Client: The target is a bacterial YdhG-like domain-containing protein. What is its binding site like?

Target sequence: MWICPRCGREFKRTDQGHYCGKAPKTVLEYIDTQPIETHSHLKEMMNAIKNSVPCANECILWSMPYYEKEGKSISFSACKKHISFYVGVETIEKFALELKGFVTKKNAIYLPYDKALPTELIENIVKWCLS

Starting minibinder: LRERIKKIRKRLKKFPSIQKKFEKILKKAPENADFMVRIFENAEEHLKKGKKKSLEIFERKLEDILEELQ

A model of the two together, with the target as the first chain:
């Protein structure tokens, strides 16, 4: 049993992810609510997306960072051991060769915190998704 | 929270795959109820605004929660 020191809510797992206190309104606020050891990767993820498509609309949607341009969108969320990068089925198929070293799901890529982010690959994926 | 869950159950009757995952999480890990209610309500709001993938993303979040409970 764990009681979050920020919001006082009770959880089964120590440091369990949750909506702590007020819902974050910005991606930076969202990152700030996550365990400190994840901040570097989350900020790198945010920066890679913004550098790739600076004109994309950045906001919080579904309690996670969300980026949209001209009806196309991507998002990511912080999980316990990795970022889940939600890119859609088409993207997984398009980048299948480049993604061979990563855990992928039907429409998501797992980016573990214990490895360096593949920044160039992320940027290429983002440009392809939002262009 | 209890009333909001009741409303969500009624709306999820149209989406049995999502409803099954929602109920499984409520049974196994009721501490996630507040989080799921918040993201569902946000998904529904944006679905009304034309974000057509809102429920797909909601279901994926439920799947991530279920995987973490394993």
């Amino acid at each position: 049993m764990w009681i979050c020191p920020r919001c006082g809510r009770e959880f089964k797992r120590t440091d369990q992810g949750h909506y702590c206190g007020k819902a974050p309104k910005t991606v930076l606020e969202y990152i700030d609510t996550q365990p400190i050891e994840t901040h570097s990767h989350l900020k790198e993820m945010m920066n890679a997306i913004k550098n790739s498509v600076p004109c994309a609309n950045e906001c919080i949607l579904w309690s996670m960072p969300y980026y949209e341009k001209e009806g196309k969108s991507i998002s990511f969320s912080a999980c316990k051991k990795h970022i889940s990068f939600y890119v859609g089925v088409e993207t997984i198929e398009k980048f299948a060769l480049e993604l061979k070293g990563f855990v992928t799901k039907k429409n998501a890529i797992y980016l573990p915190y214990d490895k360096a982010l593949p920044t160039e690959l992320i940027e290429n994926i983002v440009k392809w998704c939002l262009s | 929270l209890r009333e909001r869950i009741k409303k969500i159950r009624k709306r999820l009757k149209k989406f049995p795959s999502i409803q099954k995952k929602f109920e499984k999480i409520l049974k196994k890990a009721p501490e996630n109820a507040d989080f799921m209610v918040r993201i569902f309500e946000n998904a529904e709001e944006h679905l009304k605004k034309g974000k057509k993938k809102s429920l797909e993303i909601f279901e994926r979040k439920l799947e991530d929660i279920l995987e973490e409970l394993q």

Consultant: The site spans strands and loops, mixing aromatic and charged side chains, and the binder meets it mainly with helices 3 and 4. All structures and binding effects here are computed predictions, not experimental results.

Client: The first trial makes K51E/E67A/E68R in the binder. What do the original residues do?

Consultant: Lys51 touches target Tyr66 and pairs with target Glu68. Glu67 engages target Lys105 and Tyr110, while the binder's Glu68 backbone bonds to target Arg13. The predicted effect is negative. No reliable pose emerges, so broken salt bridges are only a plausible cause. The start remains the working design.

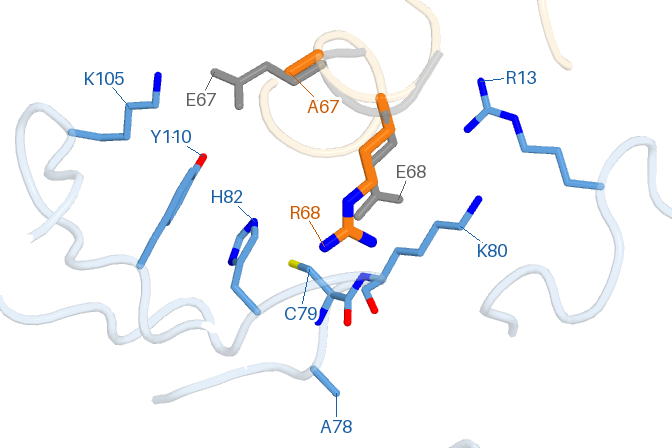
E68R and E67A on the earlier pose near target Arg13, Lys105 and Tyr110, with old side chains gray, new ones orange and target residues blue. In every panel, a dashed line is a polar contact in that particular model; only those that persist from model to model count as bonds in the text.

Client: What about N32Y/F35Y/K53R?

Consultant: On helix 3, Asn32 grazes target Gln16 and Phe35 rests on target Tyr19; Lys53, on helix 4, has no steady partner. This set is expected to enhance affinity and becomes the working design. Tyr32 lies against target Arg13 and Gln16, Tyr35 covers target Gly17 through Tyr19, and Arg53 hydrogen-bonds to the target backbone at Ser73 and Val87. Broader ring contact and arginine's multiple donors could both contribute.

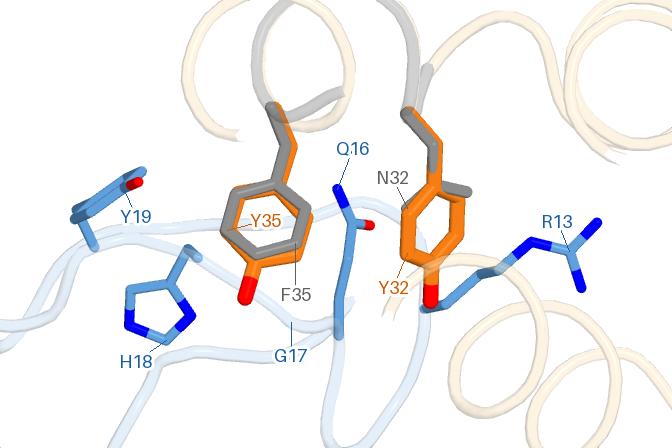
F35Y and N32Y on the new pose, beside target Arg13 and Gln16 through Tyr19.

Client: And E31K/E59D?

Consultant: Glu31 forms salt bridges from helix 3 to target Lys12 and Arg13; Glu59 makes no lasting target contact. The predicted effect is strongly negative. There is no dependable pose, but lysine facing two basic residues suggests repulsion.

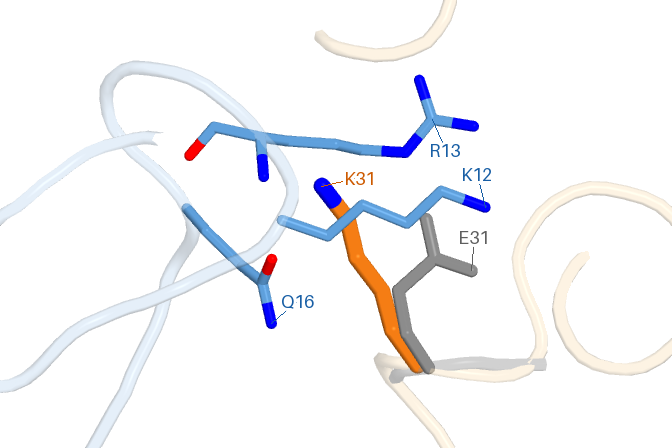
E31K on the earlier pose, near target Lys12, Arg13 and Gln16.

Client: How does E31H/R60A/L69D compare?

Consultant: Besides the Glu31 bridges, this alters helix 4, where Arg60 contacts target Tyr86 and Tyr110, and Leu69 touches target Arg13. Predicted affinity is about unchanged, so the working design stays. In a shifted pose, His31 hydrogen-bonds to target Arg13, Asp69 pairs with that arginine, and Ala60 still meets target Tyr86. Gains may offset losses.

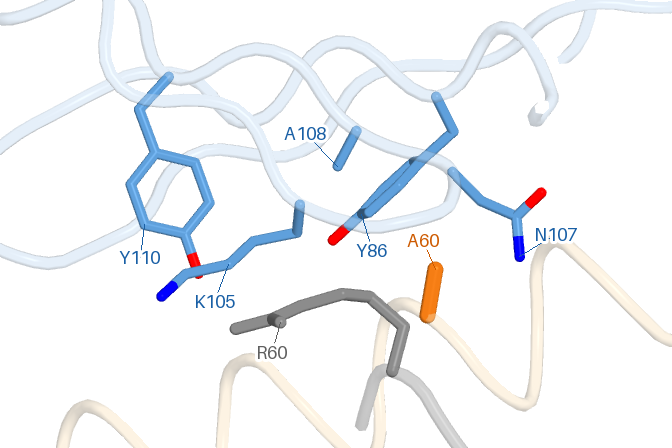
R60A among target Tyr86, Asn107 and Tyr110.

Client: What happens with K28T/Y35R?

Consultant: Lys28, on helix 2, only brushes target Arg13, whereas Tyr35 lies along target Gly17 through Tyr19. The pair is expected to reduce affinity sharply. No trustworthy pose results, though losing the ring against that loop is a reasonable suspect.

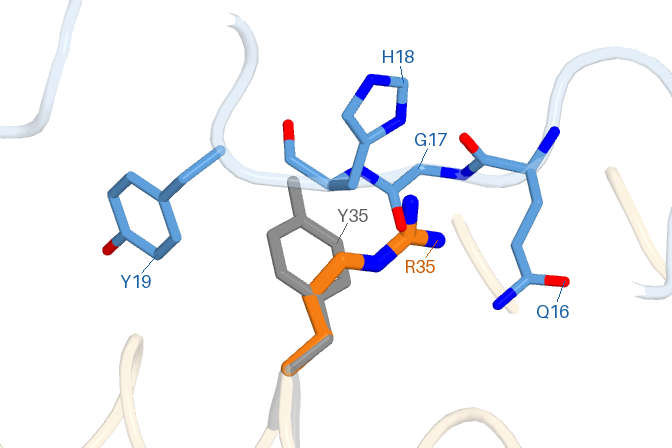
Y35R on the earlier pose, beside target Gln16 through Tyr19.

Client: And A43I/K51M/E56M?

Consultant: Ala43 and Glu56 lightly touch target Trp62 and Asn107, respectively. Loop residue Lys51 meets target Leu61 and pairs with target Glu68. Here the predicted effect is negative. Ile43 and Met56 sit more snugly against their partners, but Met51 loses contact, and hydrogen bonds to target Trp62 and Tyr110 disappear. The added packing apparently cannot repay those polar losses.

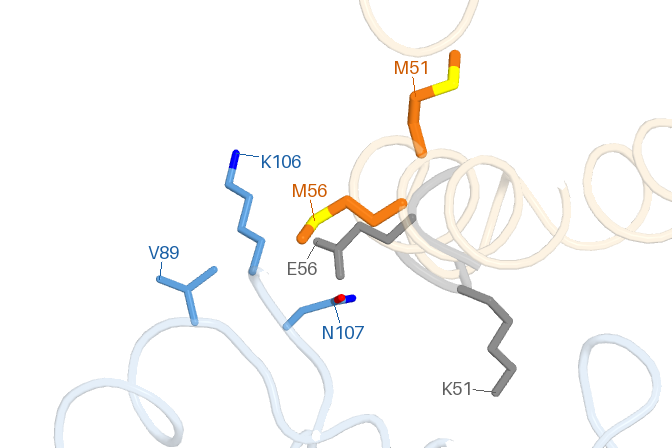
K51M and E56M on the new pose, with target Val89, Lys106 and Asn107.

Client: What does A43G/R60S do?

Consultant: Ala43, on helix 3, skims target Trp62; Arg60 leans on target Tyr86 and bonds to target Tyr110. The predicted effect is strongly positive, and both substitutions enter the working design. The pose shifts: Ser60 keeps touching target Tyr86, Ile39 reaches target Trp62, and Asn42 bonds to that tryptophan's backbone. Gly43 itself makes little contact. Smaller side chains may let the helices settle differently, although neither substitution is tested alone.

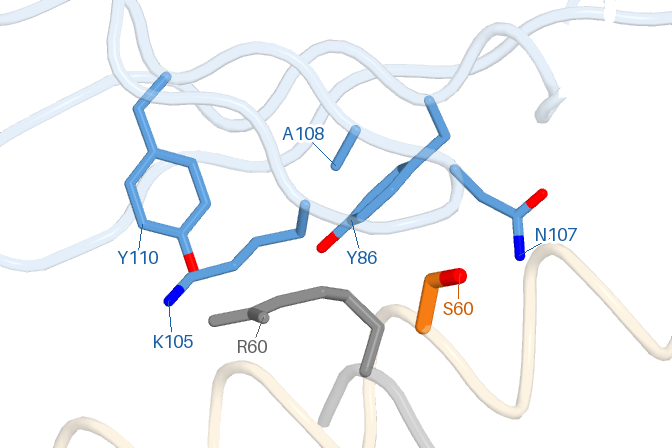
R60S near target Tyr86, Asn107 and Tyr110.

Client: How about Y35Q/H46W?

Consultant: Tyr35 now contacts target Gly17 and His18, and His46, further along helix 3, contacts target Leu61 and Tyr66. These substitutions are expected to reduce affinity greatly. Gln35 meets target Tyr19 instead, and Trp46 retains only target Leu61. Losing one ring and enlarging another could each disturb the fit.

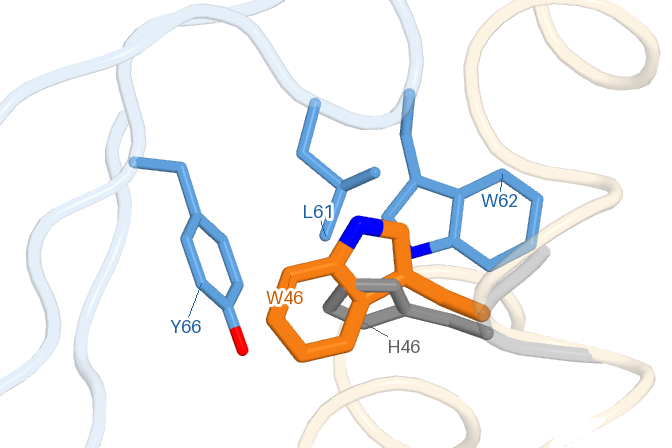
H46W beside target Leu61, Trp62 and Tyr66.

Client: And N42Y/E68Q?

Consultant: Asn42 touches target Leu61 and hydrogen-bonds to the target backbone at Trp62 and Ser63. Binder Glu68 meets target Cys79 and the Lys80 backbone. The predicted effect is strongly negative. Tyr42 bonds to the backbone of target Pro24 instead, and Gln68 scarcely reaches its partners. Tyrosine probably cannot reproduce the compact amide's bonding geometry.

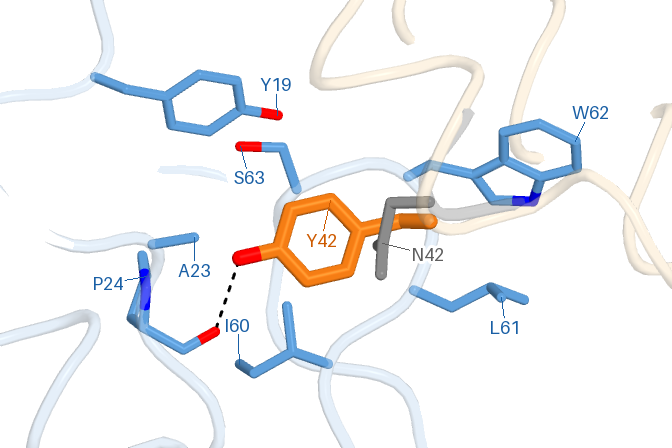
N42Y with target Pro24 and Ile60 through Ser63.

Client: What comes of R38K/R53E/E68W?

Consultant: Arg38 rests on target Tyr19, Arg53 bonds to the backbone of target Ser73 and Val87, and binder Glu68 holds target Cys79 and Lys80. The trio is expected to reduce affinity. Lys38 keeps its contact, but Glu53 loses the Val87 bond, and Trp68 trades its hydrogen bond for packing around target Arg13, Gln16 and Lys80. The missing backbone bonds may be the cost.

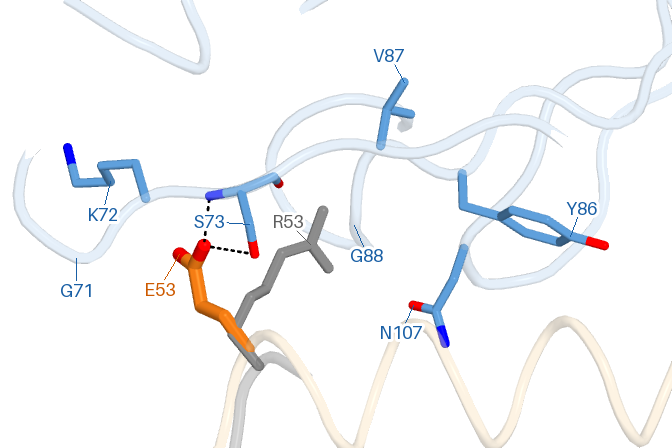
R53E near target Lys72, Ser73 and Val87.

Client: And G43W/K61I/E68D?

Consultant: Gly43 grazes target Leu61 and Trp62. On helix 4, Lys61 touches target Met64 and bonds to target Ser77, while Glu68 meets target Cys79 and Lys80. A large negative effect is predicted. Asp68 keeps its partners, Ile61 loses the hydrogen bond, and Trp43 gains little contact. The pose moves and Asn42 loses its bond to target Ser63, perhaps because nearby bulk displaces helix 3.

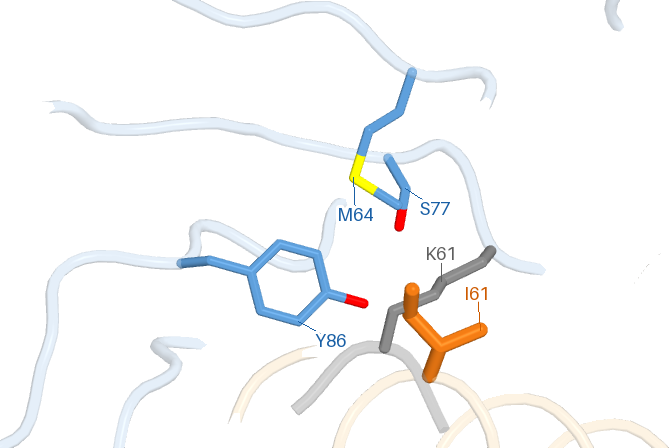
K61I beside target Met64, Ser77 and Tyr86.

Client: How does Y35R/R38P fare?

Consultant: Tyr35 and Arg38 together cover target Gly17, His18 and Tyr19. The predicted effect is negative. Arg35 takes over target Tyr19, while Pro38 hardly reaches target Arg9 and Ser63. Proline lacks the backbone hydrogen a helix needs, so it may distort helix 3, compounding the ring's loss.

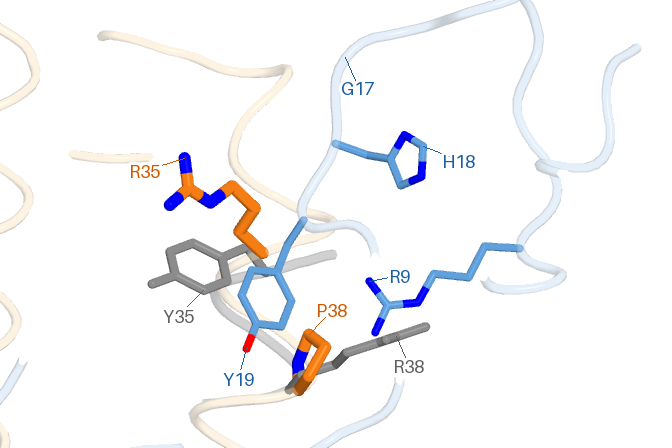
R38P and Y35R with target Arg9 and Gly17 through Tyr19.

Client: What about Y32H/D34Y/G43V?

Consultant: Tyr32 contacts target Gln16, Asp34 has no consistent partner, and Gly43 skims target Leu61 and Trp62. This combination is expected to reduce affinity substantially. His32, Tyr34 and Val43 meet target Tyr19, Arg9 and Trp62, respectively, yet Asn42 loses target Leu61 and its Trp62 backbone bond. Again, a larger residue at 43 may unseat its neighbor.

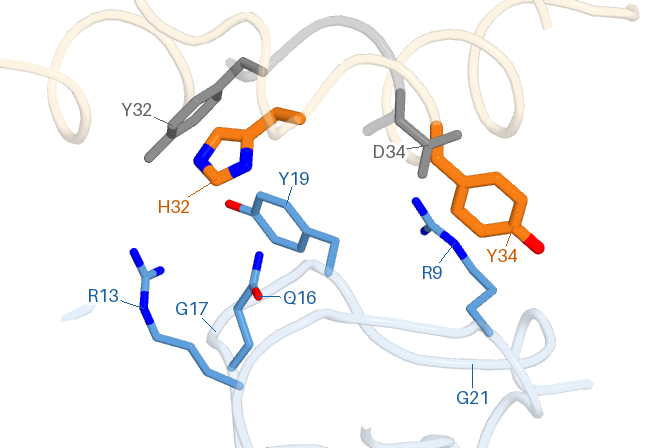
Y32H and D34Y near target Arg9, Gln16 and Tyr19.

Client: And N42T/F58V?

Consultant: Asn42 bonds to the backbone of target Trp62 and Ser63, and Phe58 presses on that tryptophan from helix 4. The predicted effect is strongly negative. Both replacements touch target Trp62 in a shifted pose, but Thr42 makes neither backbone bond. Its shorter, branched side chain likely cannot reach, though Val58 may share the blame.

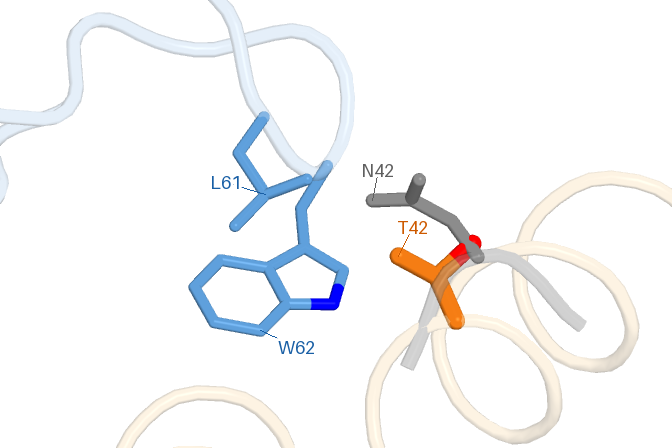
N42T on the new pose, beside target Leu61 and Trp62.

Client: What does R38N/S60G/L69I change?

Consultant: Arg38 contacts target Tyr19, Ser60 contacts target Tyr86, and Leu69 brushes target Arg13. The predicted effect is neutral, and nothing is carried forward. Asn38 keeps its partner, Gly60 makes only faint contact, and Ile69 fits closer to the arginine. These positions seem to tolerate some variation.

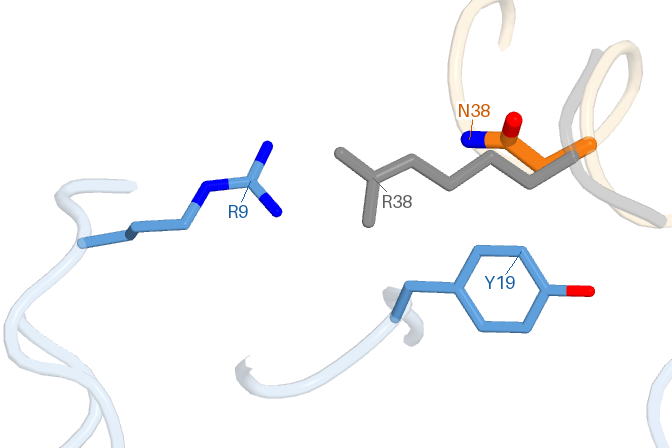
R38N near target Arg9 and Tyr19.

Client: And I57V/E68Q?

Consultant: From helix 4, Ile57 spans target Tyr66, Ser73, Ile74, Ser75 and Tyr86, while Glu68 meets target Cys79 and Lys80. Expected affinity stays about level, leaving the working design in place. Val57 keeps only target Tyr86, and Gln68 preserves both contacts. New links from Asp34 to target Arg9 and from Arg38 to target Gly21 may compensate for the smaller footprint.

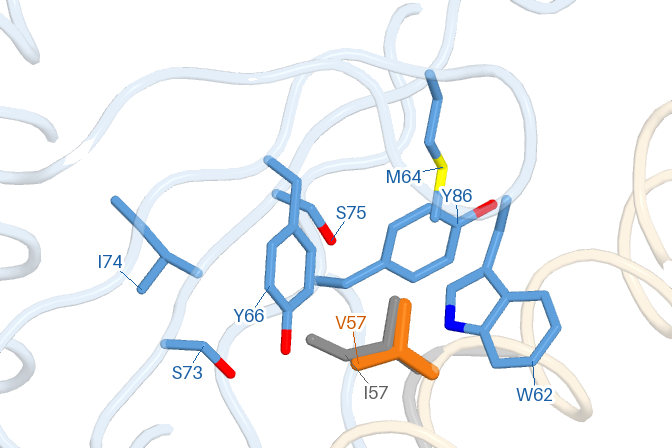
I57V against target Tyr66, Ser73 through Ser75, and Tyr86.

Client: How does N42F/E56T/S60Y come out?

Consultant: Asn42 holds the backbone of target Trp62 and Ser63, Glu56 grazes target Asn107, and Ser60 touches target Tyr86. The set is expected to reduce affinity severely. Tyr60 contacts target Tyr86 and Asn107, but the pose changes, Thr56 has no partner, and Phe42 merely skims target Tyr19 and Ala23. Phenylalanine's side chain cannot supply the amide's hydrogen bonds, a likely cause.

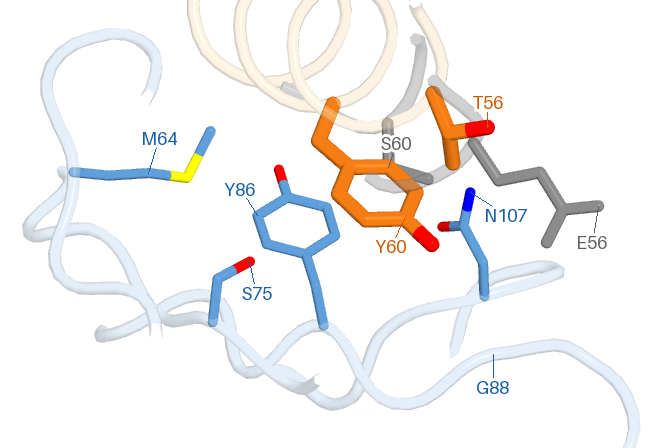
S60Y and E56T near target Tyr86, Gly88 and Asn107.

Client: What about A29E/E31D/G43F?

Consultant: Loop residue Ala29 brushes target Arg13, Glu31 pairs with that arginine and touches target Lys12, and Gly43 lies near target Leu61 and Trp62. A negative effect is predicted. All three replacements make only glancing contact, so the salt bridge at 31 goes, and Asn42 loses its backbone bonds too. The shorter acid and the bulk at 43 are both plausible causes.

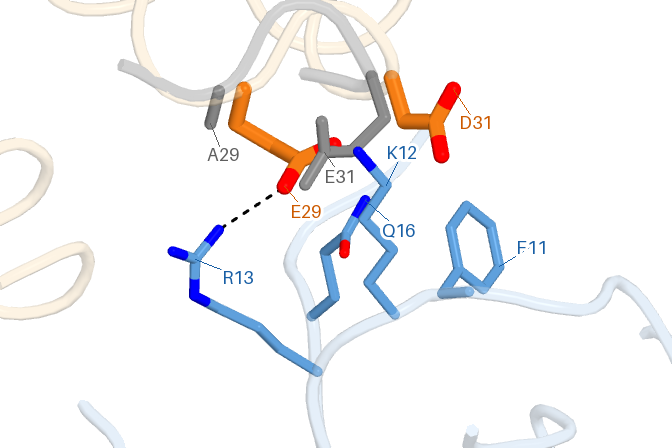
E31D and A29E with target Phe11, Lys12, Arg13 and Gln16.

Client: And F58S/E68Q?

Consultant: Phe58 lies against target Trp62, and binder Glu68 contacts target Cys79 and the Lys80 backbone. The pair is expected to enhance affinity and joins the working design. Ser58 and Gln68 keep those partners, while Asp34 gains target Arg9, Tyr35 target Tyr19, and Arg38 the backbone of target Gly21. The same gains accompany the neutral I57V/E68Q, so contacts alone do not explain the improvement.

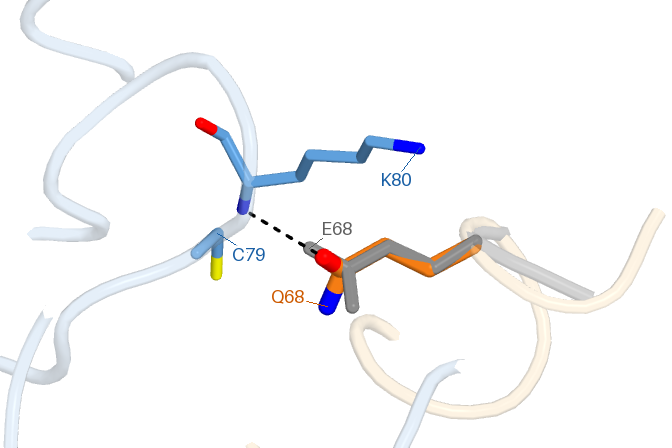
E68Q beside target Cys79 and Lys80.

Client: Which design ranks best overall?

Consultant: That one, carrying N32Y/F35Y/A43G/K53R/F58S/R60S/E68Q. It has a confidently modelled interface, and its predicted effect relative to the start is strongly positive.

Final sequence: LRERIKKIRKRLKKFPSIQKKFEKILKKAPEYADYMVRIFENGEEHLKKGKKRSLEISESKLEDILEQLQ

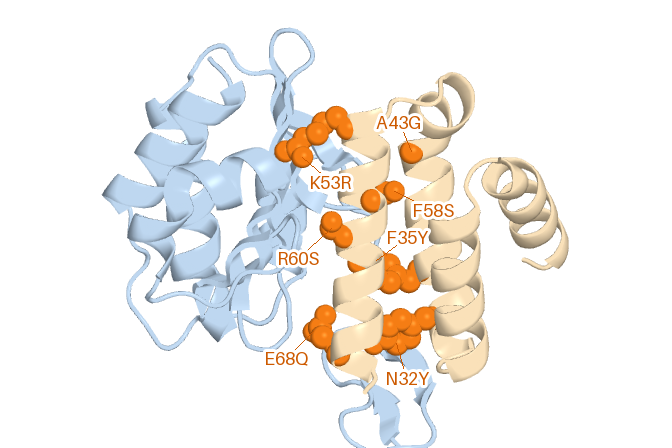
The final complex, with the target pale blue, the binder pale orange and side chains that differ from the start as orange spheres.

Client: So what does this target want from a binder?

Consultant: The predictions favor surrounding target Trp62, here with binder Ile39, Phe40, His46, Leu47, Ser54, Leu55 and Ser58. On helix 3, they favor asparagine at 42 to bond with the target backbone, glycine beside it at 43, and tyrosine at 35 against the target's Tyr19 loop.

On helix 4, they favor arginine at 53 for backbone bonds, an aliphatic residue at 57 and a small one at 60 over target Tyr86. Binder Asp64 bonds to target Ser84, Tyr86 and Tyr110, though no trial varies it, and binder acids at 34 and 67 complement target Arg9 and Lys105.

The predictions disfavor replacing binder Asn42 or Tyr35, adding bulk at 43, or placing lysine at 31 or proline at 38. Because the substitutions come in groups, these preferences are inferences, best supported at 35, 42 and 43, where several trials agree.